# Thioredoxin and an Antibody Fv, Swap by Swap

Target, thioredoxin: MSEILEIDDDGFEKDVLNSDKPVVVDFWAPWCGPCRAIGPIVEELEATYGNTVKFVKVNVDENPVTPSKYGIKAIPTLIFFKDGKIADQITGMVSKSKLEAAIKAL

Starting binder, an antibody Fv (H: marks the heavy chain, L: the light chain, each numbered straight through): VH: EVKLEESGGGLVQPGRSMKLSCVASGFTSTKYIVNWVRQSPEKGLEWIAQIIVLAPPDETYYSDSVKGRFTISRDDSKSSVYLQMKNLRSEDMGIYYCTWGGGKYDNWGQGTSVTVSS VL: DVVMTQTPLSLPVSLGDQASISCRSSQSLDPFNPYLGVHWYLQKPGQSPKLLIHRNSNRASGVPDRFSGSGSGTDFTLKISRVEAEDLGVYFCSQYLNGSITFGGGTKLELK

Folding the sequences together gives this model.
Amino acid sequence: MSEILEIDDDGFEKDVLNSDKPVVVDFWAPWCGPCRAIGPIVEELEATYGNTVKFVKVNVDENPVTPSKYGIKAIPTLIFFKDGKIADQITGMVSKSKLEAAIKAL
Amino acid sequence: EVKLEESGGGLVQPGRSMKLSCVASGFTSTKYIVNWVRQSPEKGLEWIAQIIVLAPPDETYYSDSVKGRFTISRDDSKSSVYLQMKNLRSEDMGIYYCTWGGGKYDNWGQGTSVTVSS
Amino acid sequence: DVVMTQTPLSLPVSLGDQASISCRSSQSLDPFNPYLGVHWYLQKPGQSPKLLIHRNSNRASGVPDRFSGSGSGTDFTLKISRVEAEDLGVYFCSQYLNGSITFGGGTKLELK
Repeated sequence: MSEILEIDDDGFEKDVLNSDKPVVVDFWAPWCGPCRAIGPIVEELEATYGNTVKFVKVNVDENPVTPSKYGIKAIPTLIFFKDGKIADQITGMVSKSKLEAAIKAL
Repeated sequence: EVKLEESGGGLVQPGRSMKLSCVASGFTSTKYIVNWVRQSPEKGLEWIAQIIVLAPPDETYYSDSVKGRFTISRDDSKSSVYLQMKNLRSEDMGIYYCTWGGGKYDNWGQGTSVTVSS
Repeated sequence: DVVMTQTPLSLPVSLGDQASISCRSSQSLDPFNPYLGVHWYLQKPGQSPKLLIHRNSNRASGVPDRFSGSGSGTDFTLKISRVEAEDLGVYFCSQYLNGSITFGGGTKLELK
């Protein structure tokens, strides 16, 4: 079971844009095989960096407004926020080391 | 249960202005996507404008046929989205629908009729 | 801009027939983009459009299983396995894209 906080469209501003920590947002859906494949990697990274970086996920099937605002064209997509602004964005299956590098750059 | 009601249509002369309203009830979310879509016998269903409300500033989009003449806006205290239409033309005639939500949560009102006639 | 082209414009049927309606987009739709999928609507006389199928093949709540959607890339199909009287009306496909929705021209399903 993921320990990553699930947020909805109503909570996005509070939990992401107004966060005092950098935030990693995982856009996913239950039907998305590649999304399920990166889940354990994101959980490992949360275990390592969770004290300094906030991790959340948005189910795009249930929450259409946030992905529409950010023009999500494919899932999985991770958007990296700092001070309410996009710092980086990674789409598709990627290695743990690439995700870790993006987190460290926050 | 979500209910949508468009209003503000009617007869208008070319060159004049009209403001349409879309009122939602039963909606609990403060974050939403609303589209205005019009329907005419000549062009069928035609998307007109969109507002995406998540965090300020709101994002708005317009079809090329109305850009510069129409403005979409909102008033959350009234659970309402508006379409201000200026410099109306005969090709703007039709039934105007609002759609509230997105993806599988699309909801359509019953429409409000706009007749542009001299 | 995406252009959605529907065929046929009119589809005369007898009740109980299978019906097939085609929609072609001017751009390829990414199968992993849940917001760029093709959506199907039915508009009965005097009513607003009602969602039937979202994102290519997913039936909306309350839609009978005789309706099915399929397709990928640029070619999409709505099928009705056995047409009933309540299915008559005009069918529209659409694609939702960043900042806009594009509709097909419509297909009138009517009795022979």

Every structure and every outcome below comes from computation; none of it has been measured in a lab.

## Heavy-chain loops over the target's acidic patch and Lys69

Q: H:Lys31 sits in CDR-H1, where it touches the target's Asp9 and Asp10 and forms a salt bridge with its Glu13. Would H:Lys31Glu disrupt binding to the target?

A: Yes, the prediction is a severe disruption, and the starting design stays the best design so far. The model no longer places Glu31 with any confidence, so it offers no new contacts to read. The likely reason is charge: the swap puts an acid where three target acids sit close by.

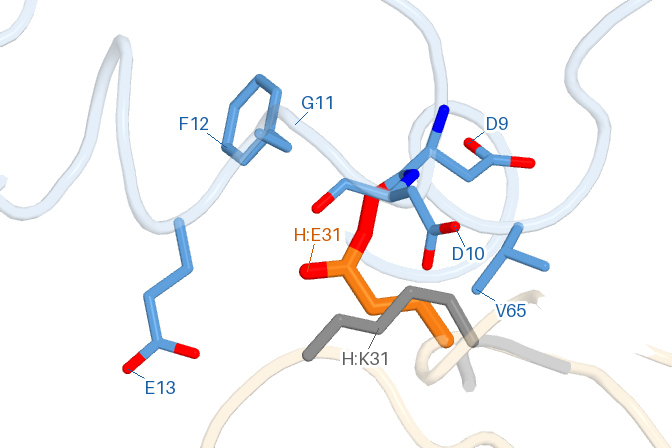
Close-up of H:Lys31Glu with the target's Asp9, Asp10, Gly11, Phe12, Glu13 and Val65; the old side chain is gray, the new one orange and the target's residues blue. In every panel, a dashed line is a polar contact in that particular model; the description keeps to bonds found in a majority of the models.

Q: H:Leu54, in CDR-H2, lies against the target's Asp9, Phe12, Val65, Thr66 and Lys69. How is binding affected by H:Leu54Trp?

A: Very negatively, by prediction, so Leu54 stays. Trp54 keeps all of those neighbors except Asp9. Around it, H:Lys31 loses its salt bridge with Glu13 and H:Ile52 comes away from Ser68 and Lys69. H:Thr30 gains a hydrogen bond to Asp10 and L:Pro34 reaches Ala74, apparently too little to compensate. Tryptophan is probably too bulky for this spot.

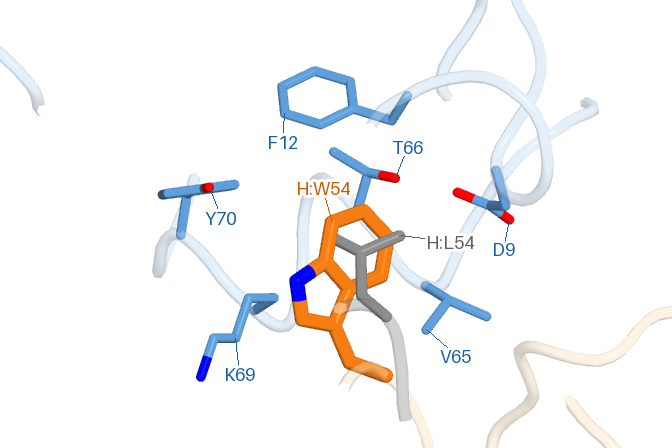
Close-up of H:Leu54Trp with the target's Asp9, Phe12, Val65, Thr66, Lys69 and Tyr70.

Q: H:Lys104, in CDR-H3, makes a salt bridge with the target's Glu62. Is H:Lys104Arg expected to increase the affinity of the binder for the target?

A: No; hardly any change is expected, and the best design so far keeps its lysine. Arg104 has only slight contact with Asp61 and Glu62 in the model. Both side chains are positively charged, which may be why the mutant holds level even though the salt bridge is no longer seen.

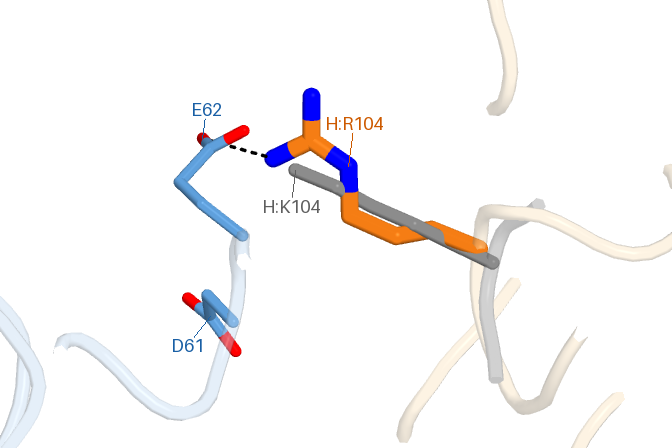
Close-up of H:Lys104Arg with the target's Asp61 and Glu62.

Q: Back at H:Leu54, with its contacts to Asp9, Phe12, Val65, Thr66 and Lys69, the swap is now to the smallest residue. Is H:Leu54Gly an upgrade over the best design so far?

A: No, it's a steep downgrade by prediction, and Leu54 remains. Gly54 has only marginal contact with Val65 and Lys69. H:Thr30 and the backbone of H:Lys31 each pick up a hydrogen bond to Asp10, and L:Pro34 meets Ala74, but the salt bridge from H:Lys31 to Glu13 is lost. Removing the side chain probably leaves the nonpolar surface there uncovered.

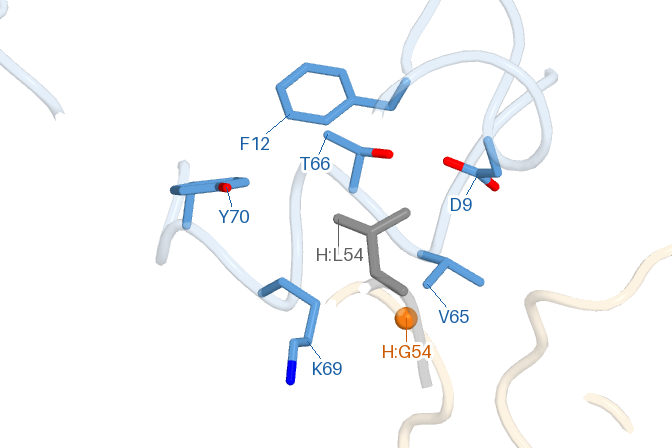
Close-up of H:Leu54Gly with the target's Asp9, Phe12, Val65, Thr66, Lys69 and Tyr70.

Q: H:Lys31 still touches Asp9 and Asp10 and pairs with Glu13. Classify the H:Lys31Ile mutant as affinity-enhancing, affinity-reducing or neutral toward the target.

A: Affinity-reducing, and strongly so, according to the prediction; Lys31 is kept. As with the glutamate mutant, the model gives no trustworthy placement for the new residue. Isoleucine is nonpolar and uncharged, so it cannot answer the target's acids as lysine does, a plausible reason for the drop.

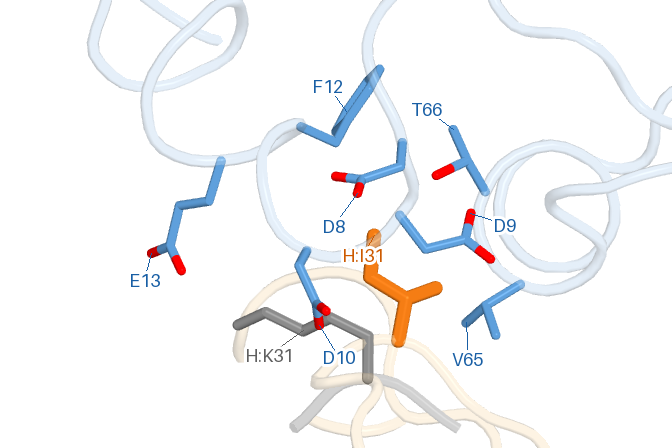
Close-up of H:Lys31Ile, the mutant laid onto the earlier design's pose, with the target's Asp8, Asp9, Asp10, Phe12, Glu13, Val65 and Thr66.

Q: H:Leu54 still covers Asp9, Phe12, Val65, Thr66 and Lys69. If we introduced H:Leu54Phe, should we expect the binder to improve?

A: No, a decline is expected, though a less drastic one than with tryptophan or glycine. Leu54 stays. Phe54 gives up Asp9 and gains Tyr70. Nearby, H:Ile52 loses Ser68 and Lys69, and the backbone of H:Ala55 loses its hydrogen bond to Lys69, while H:Thr30 and the backbone of H:Lys31 gain hydrogen bonds to Asp10. The larger aromatic ring seems to fit at its neighbors' expense.

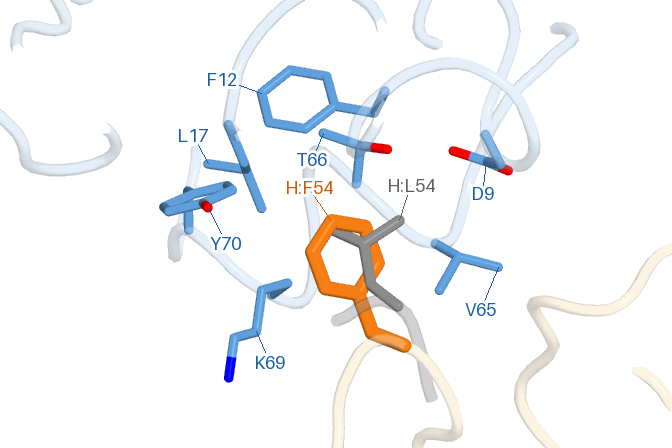
Close-up of H:Leu54Phe with the target's Asp9, Phe12, Leu17, Val65, Thr66, Lys69 and Tyr70.

## Light-chain loops beside the target's Trp31

Q: L:Pro34, in CDR-L1, rests on the target's Trp31 and Val60. Would L:Pro34Val disrupt binding to the target?

A: No, it is predicted to enhance binding. Val34 joins the best design so far and is carried into every later mutant. It still rests on Trp31 but no longer on Val60. L:Tyr35 gains contact with Lys73, and L:Asn33 loses its own packing there. Valine keeps the position nonpolar, which suits Trp31, but the contacts alone don't account for the gain.

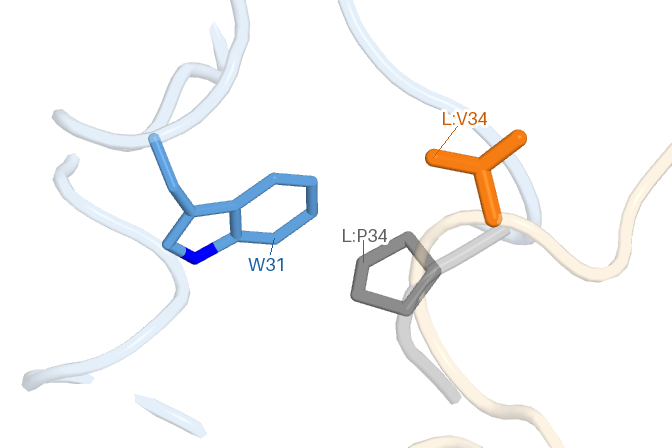
Close-up of L:Pro34Val, the old binder laid onto the new pose, with the target's Trp31.

Q: L:Arg55, in CDR-L2, lies against the target's Trp31. How is binding affected by L:Arg55Trp?

A: Negatively, the prediction says, so Arg55 stays. Trp55 still lies against Trp31, L:Asn58 joins it there, and L:Asn98 gains a hydrogen bond to Lys73. Against that, L:Tyr35 loses Val60 and Ile72, and the backbone of H:Pro57 loses its hydrogen bond to Lys69. The swap also removes a positive charge close to the target's Asp61, which may contribute.

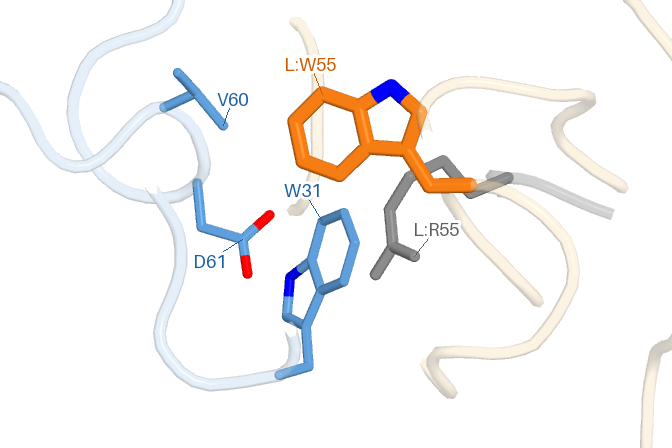
Close-up of L:Arg55Trp with the target's Trp31, Val60 and Asp61.

## Heavy-chain loops around the target's Pro64, Val65 and Lys69

Q: H:Gly102, in CDR-H3, only grazes the target's Pro64. Is H:Gly102Pro expected to increase the affinity of the binder for the target?

A: Yes, an increase is expected, and Pro102 now joins Val34 in the best design so far. Pro102 settles firmly against Pro64, and H:Thr30 gains a hydrogen bond to Asp10. The likely reason is size and polarity: proline offers nonpolar surface to a nonpolar neighbor, where glycine has no side chain to offer.

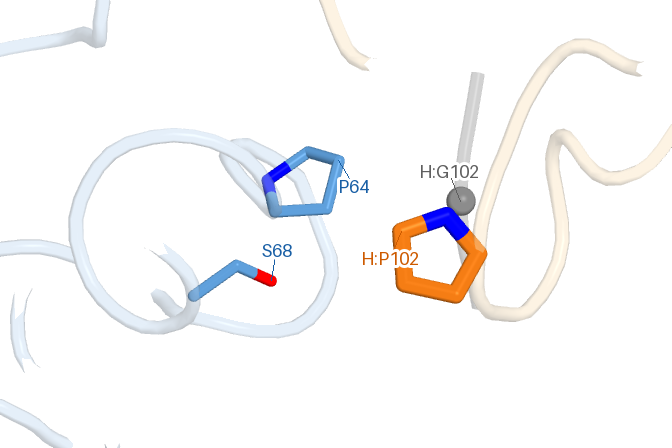
Close-up of H:Gly102Pro with the target's Pro64 and Ser68.

Q: H:Ile33, in CDR-H1, touches the target's Val65. Is H:Ile33Phe an upgrade over the best design so far?

A: No, it's a heavy downgrade in the prediction, and Ile33 is retained. Phe33 actually touches more of the target: Pro64, Val65 and Ser68. But H:Pro102 loses Pro64, and L:Tyr35 loses Lys73. The bigger ring probably takes space that the neighboring residues were using.

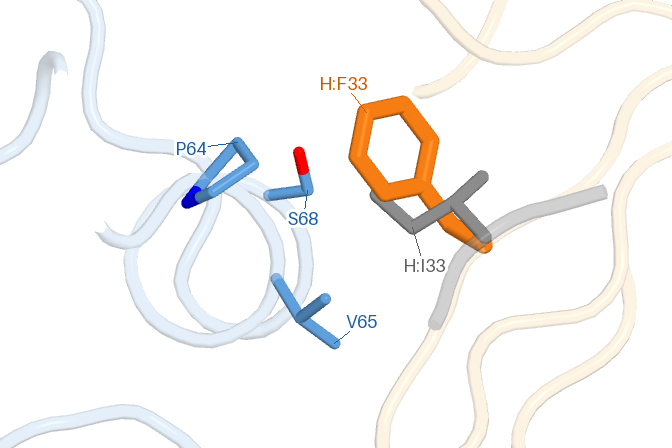
Close-up of H:Ile33Phe with the target's Pro64, Val65 and Ser68.

Q: In the current best design, H:Leu54 has the same five neighbors as before: Asp9, Phe12, Val65, Thr66 and Lys69. Classify the H:Leu54Thr mutant as affinity-enhancing, affinity-reducing or neutral toward the target.

A: Affinity-reducing, by a wide margin, in the prediction; Leu54 stays. Thr54 touches only Lys69, to which it also hydrogen-bonds, and the backbone of H:Lys31 gains a hydrogen bond to Asp10. Threonine is smaller and more polar than leucine, so the new hydrogen bonds probably don't repay the lost nonpolar contact.

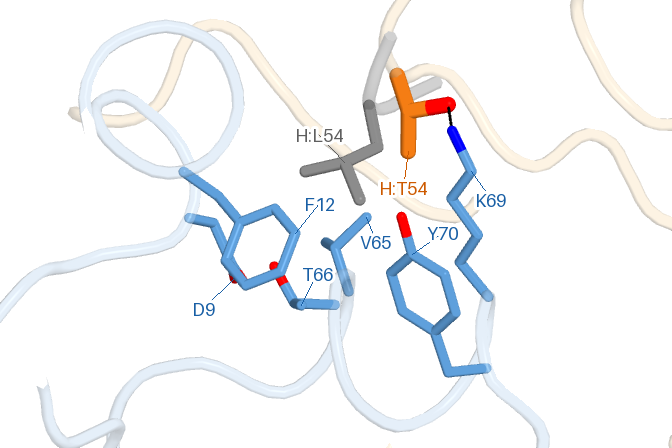
Close-up of H:Leu54Thr with the target's Asp9, Phe12, Val65, Thr66, Lys69 and Tyr70.

Q: H:Ile52, in CDR-H2, touches the target's Lys69. If we introduced H:Ile52Leu, should we expect the binder to improve?

A: No, the prediction is a decline, and Ile52 stays. Leu52 touches Val65 and Ser68 as well as Lys69, so the contacts point the other way and don't explain the result. The two side chains match in size and polarity and differ only in shape, so shape may matter here.

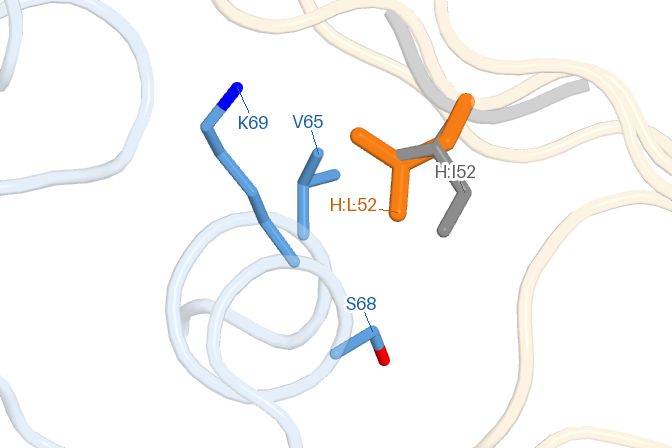
Close-up of H:Ile52Leu with the target's Val65, Ser68 and Lys69.

Q: H:Leu54 again, against Asp9, Phe12, Val65, Thr66 and Lys69. Would H:Leu54Val disrupt binding to the target?

A: Yes, binding is predicted to weaken, though less than with threonine, and Leu54 holds its place. Val54 keeps Val65, Thr66 and Lys69 but loses Asp9 and Phe12. Valine is nonpolar like leucine but shorter, which probably explains the missing reach.

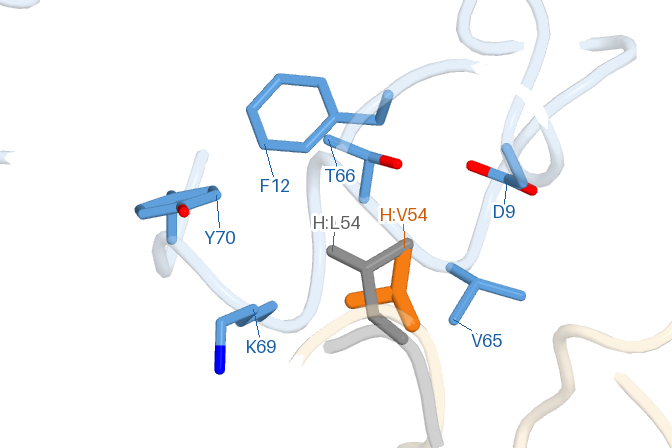
Close-up of H:Leu54Val with the target's Asp9, Phe12, Val65, Thr66, Lys69 and Tyr70.

## CDR-L1 by the target's Ala74, and CDR-H2 once more

Q: L:Pro31, in CDR-L1, has only slight contact with the target's Ala74. How is binding affected by L:Pro31Ile?

A: Negatively, by prediction, so Pro31 stays. Ile31 has the same slight contact with Ala74. The one recorded difference is nearby, where L:Tyr35 loses its packing on Lys73. That may play a part, but the contacts leave the result largely unexplained.

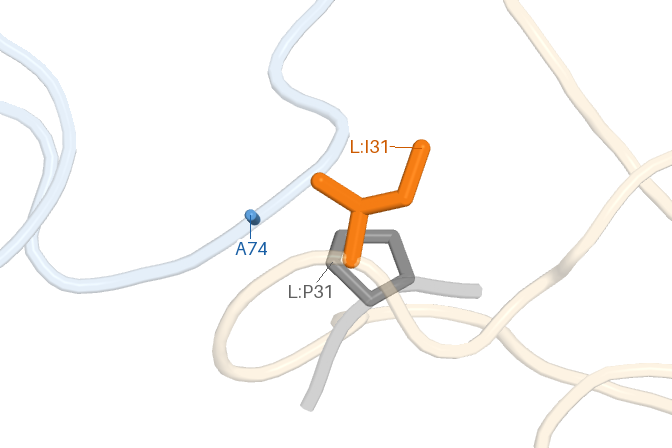
Close-up of L:Pro31Ile with the target's Ala74.

Q: H:Leu54 touches Asp9, Phe12, Val65, Thr66 and Lys69. Is H:Leu54Met expected to increase the affinity of the binder for the target?

A: No; a decrease is expected, and Leu54 stays. Met54 touches all five of the same residues, and the only listed loss is H:Ala55's contact with Glu13. Size and polarity are similar too, so the contacts give little explanation.

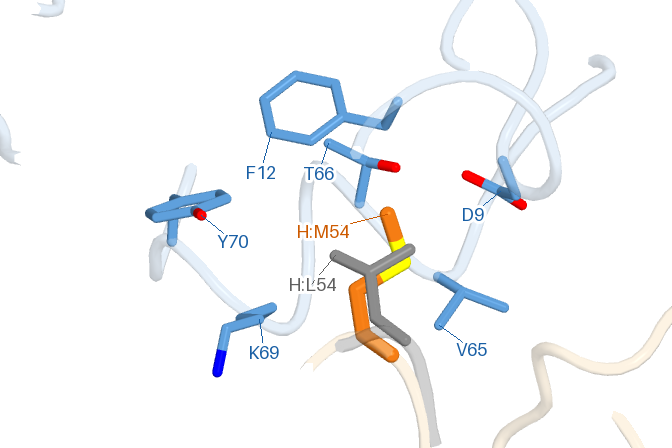
Close-up of H:Leu54Met with the target's Asp9, Phe12, Val65, Thr66, Lys69 and Tyr70.

## The design that comes out ahead

The overall best is the starting Fv with L:Pro34Val + H:Gly102Pro, and it is predicted to bind better than the start.

Final binder: VH: EVKLEESGGGLVQPGRSMKLSCVASGFTSTKYIVNWVRQSPEKGLEWIAQIIVLAPPDETYYSDSVKGRFTISRDDSKSSVYLQMKNLRSEDMGIYYCTWGPGKYDNWGQGTSVTVSS VL: DVVMTQTPLSLPVSLGDQASISCRSSQSLDPFNVYLGVHWYLQKPGQSPKLLIHRNSNRASGVPDRFSGSGSGTDFTLKISRVEAEDLGVYFCSQYLNGSITFGGGTKLELK

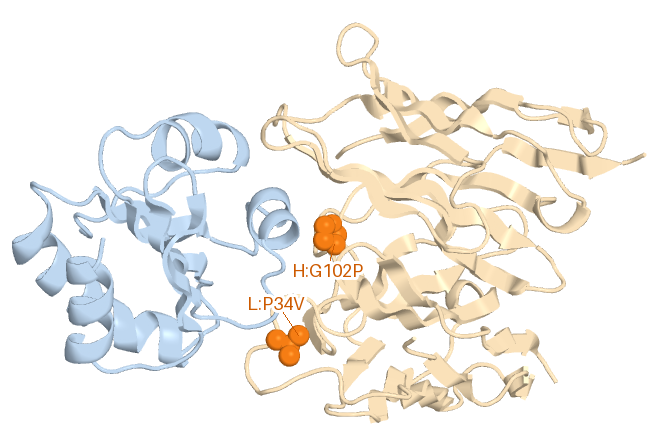
The whole final complex, with the target pale blue, the binder pale orange and the side chains that differ from the start as orange spheres.

## What thioredoxin wants from this binder

The predictions favor leucine at H:54, set against Asp9, Phe12, Val65, Thr66 and Lys69. Glycine, threonine and valine lose contacts, tryptophan and phenylalanine disturb neighbors, and even methionine falls short. A mid-sized nonpolar side chain is needed, but that alone is not enough.

At H:31, beside Asp9, Asp10 and Glu13, they favor lysine over an acidic or a nonpolar residue. The salt bridge to Glu13 is absent from the final model, so the case rests on the positive charge in general. At H:104, near Glu62, either lysine or arginine appears to serve.

Isoleucine is favored at H:33 over a bulkier ring, and at H:52 over leucine. At H:102, proline adds useful nonpolar surface against Pro64. On the light chain, valine at L:34 suits Trp31, arginine at L:55 is better kept than traded for tryptophan, and proline at L:31 is better left alone, for reasons the contacts don't settle.

Above all, avoid acids facing the acidic patch, and avoid judging a swap by its own contacts alone: several mutants touch as much of the target as before, or more, and are still predicted to bind worse.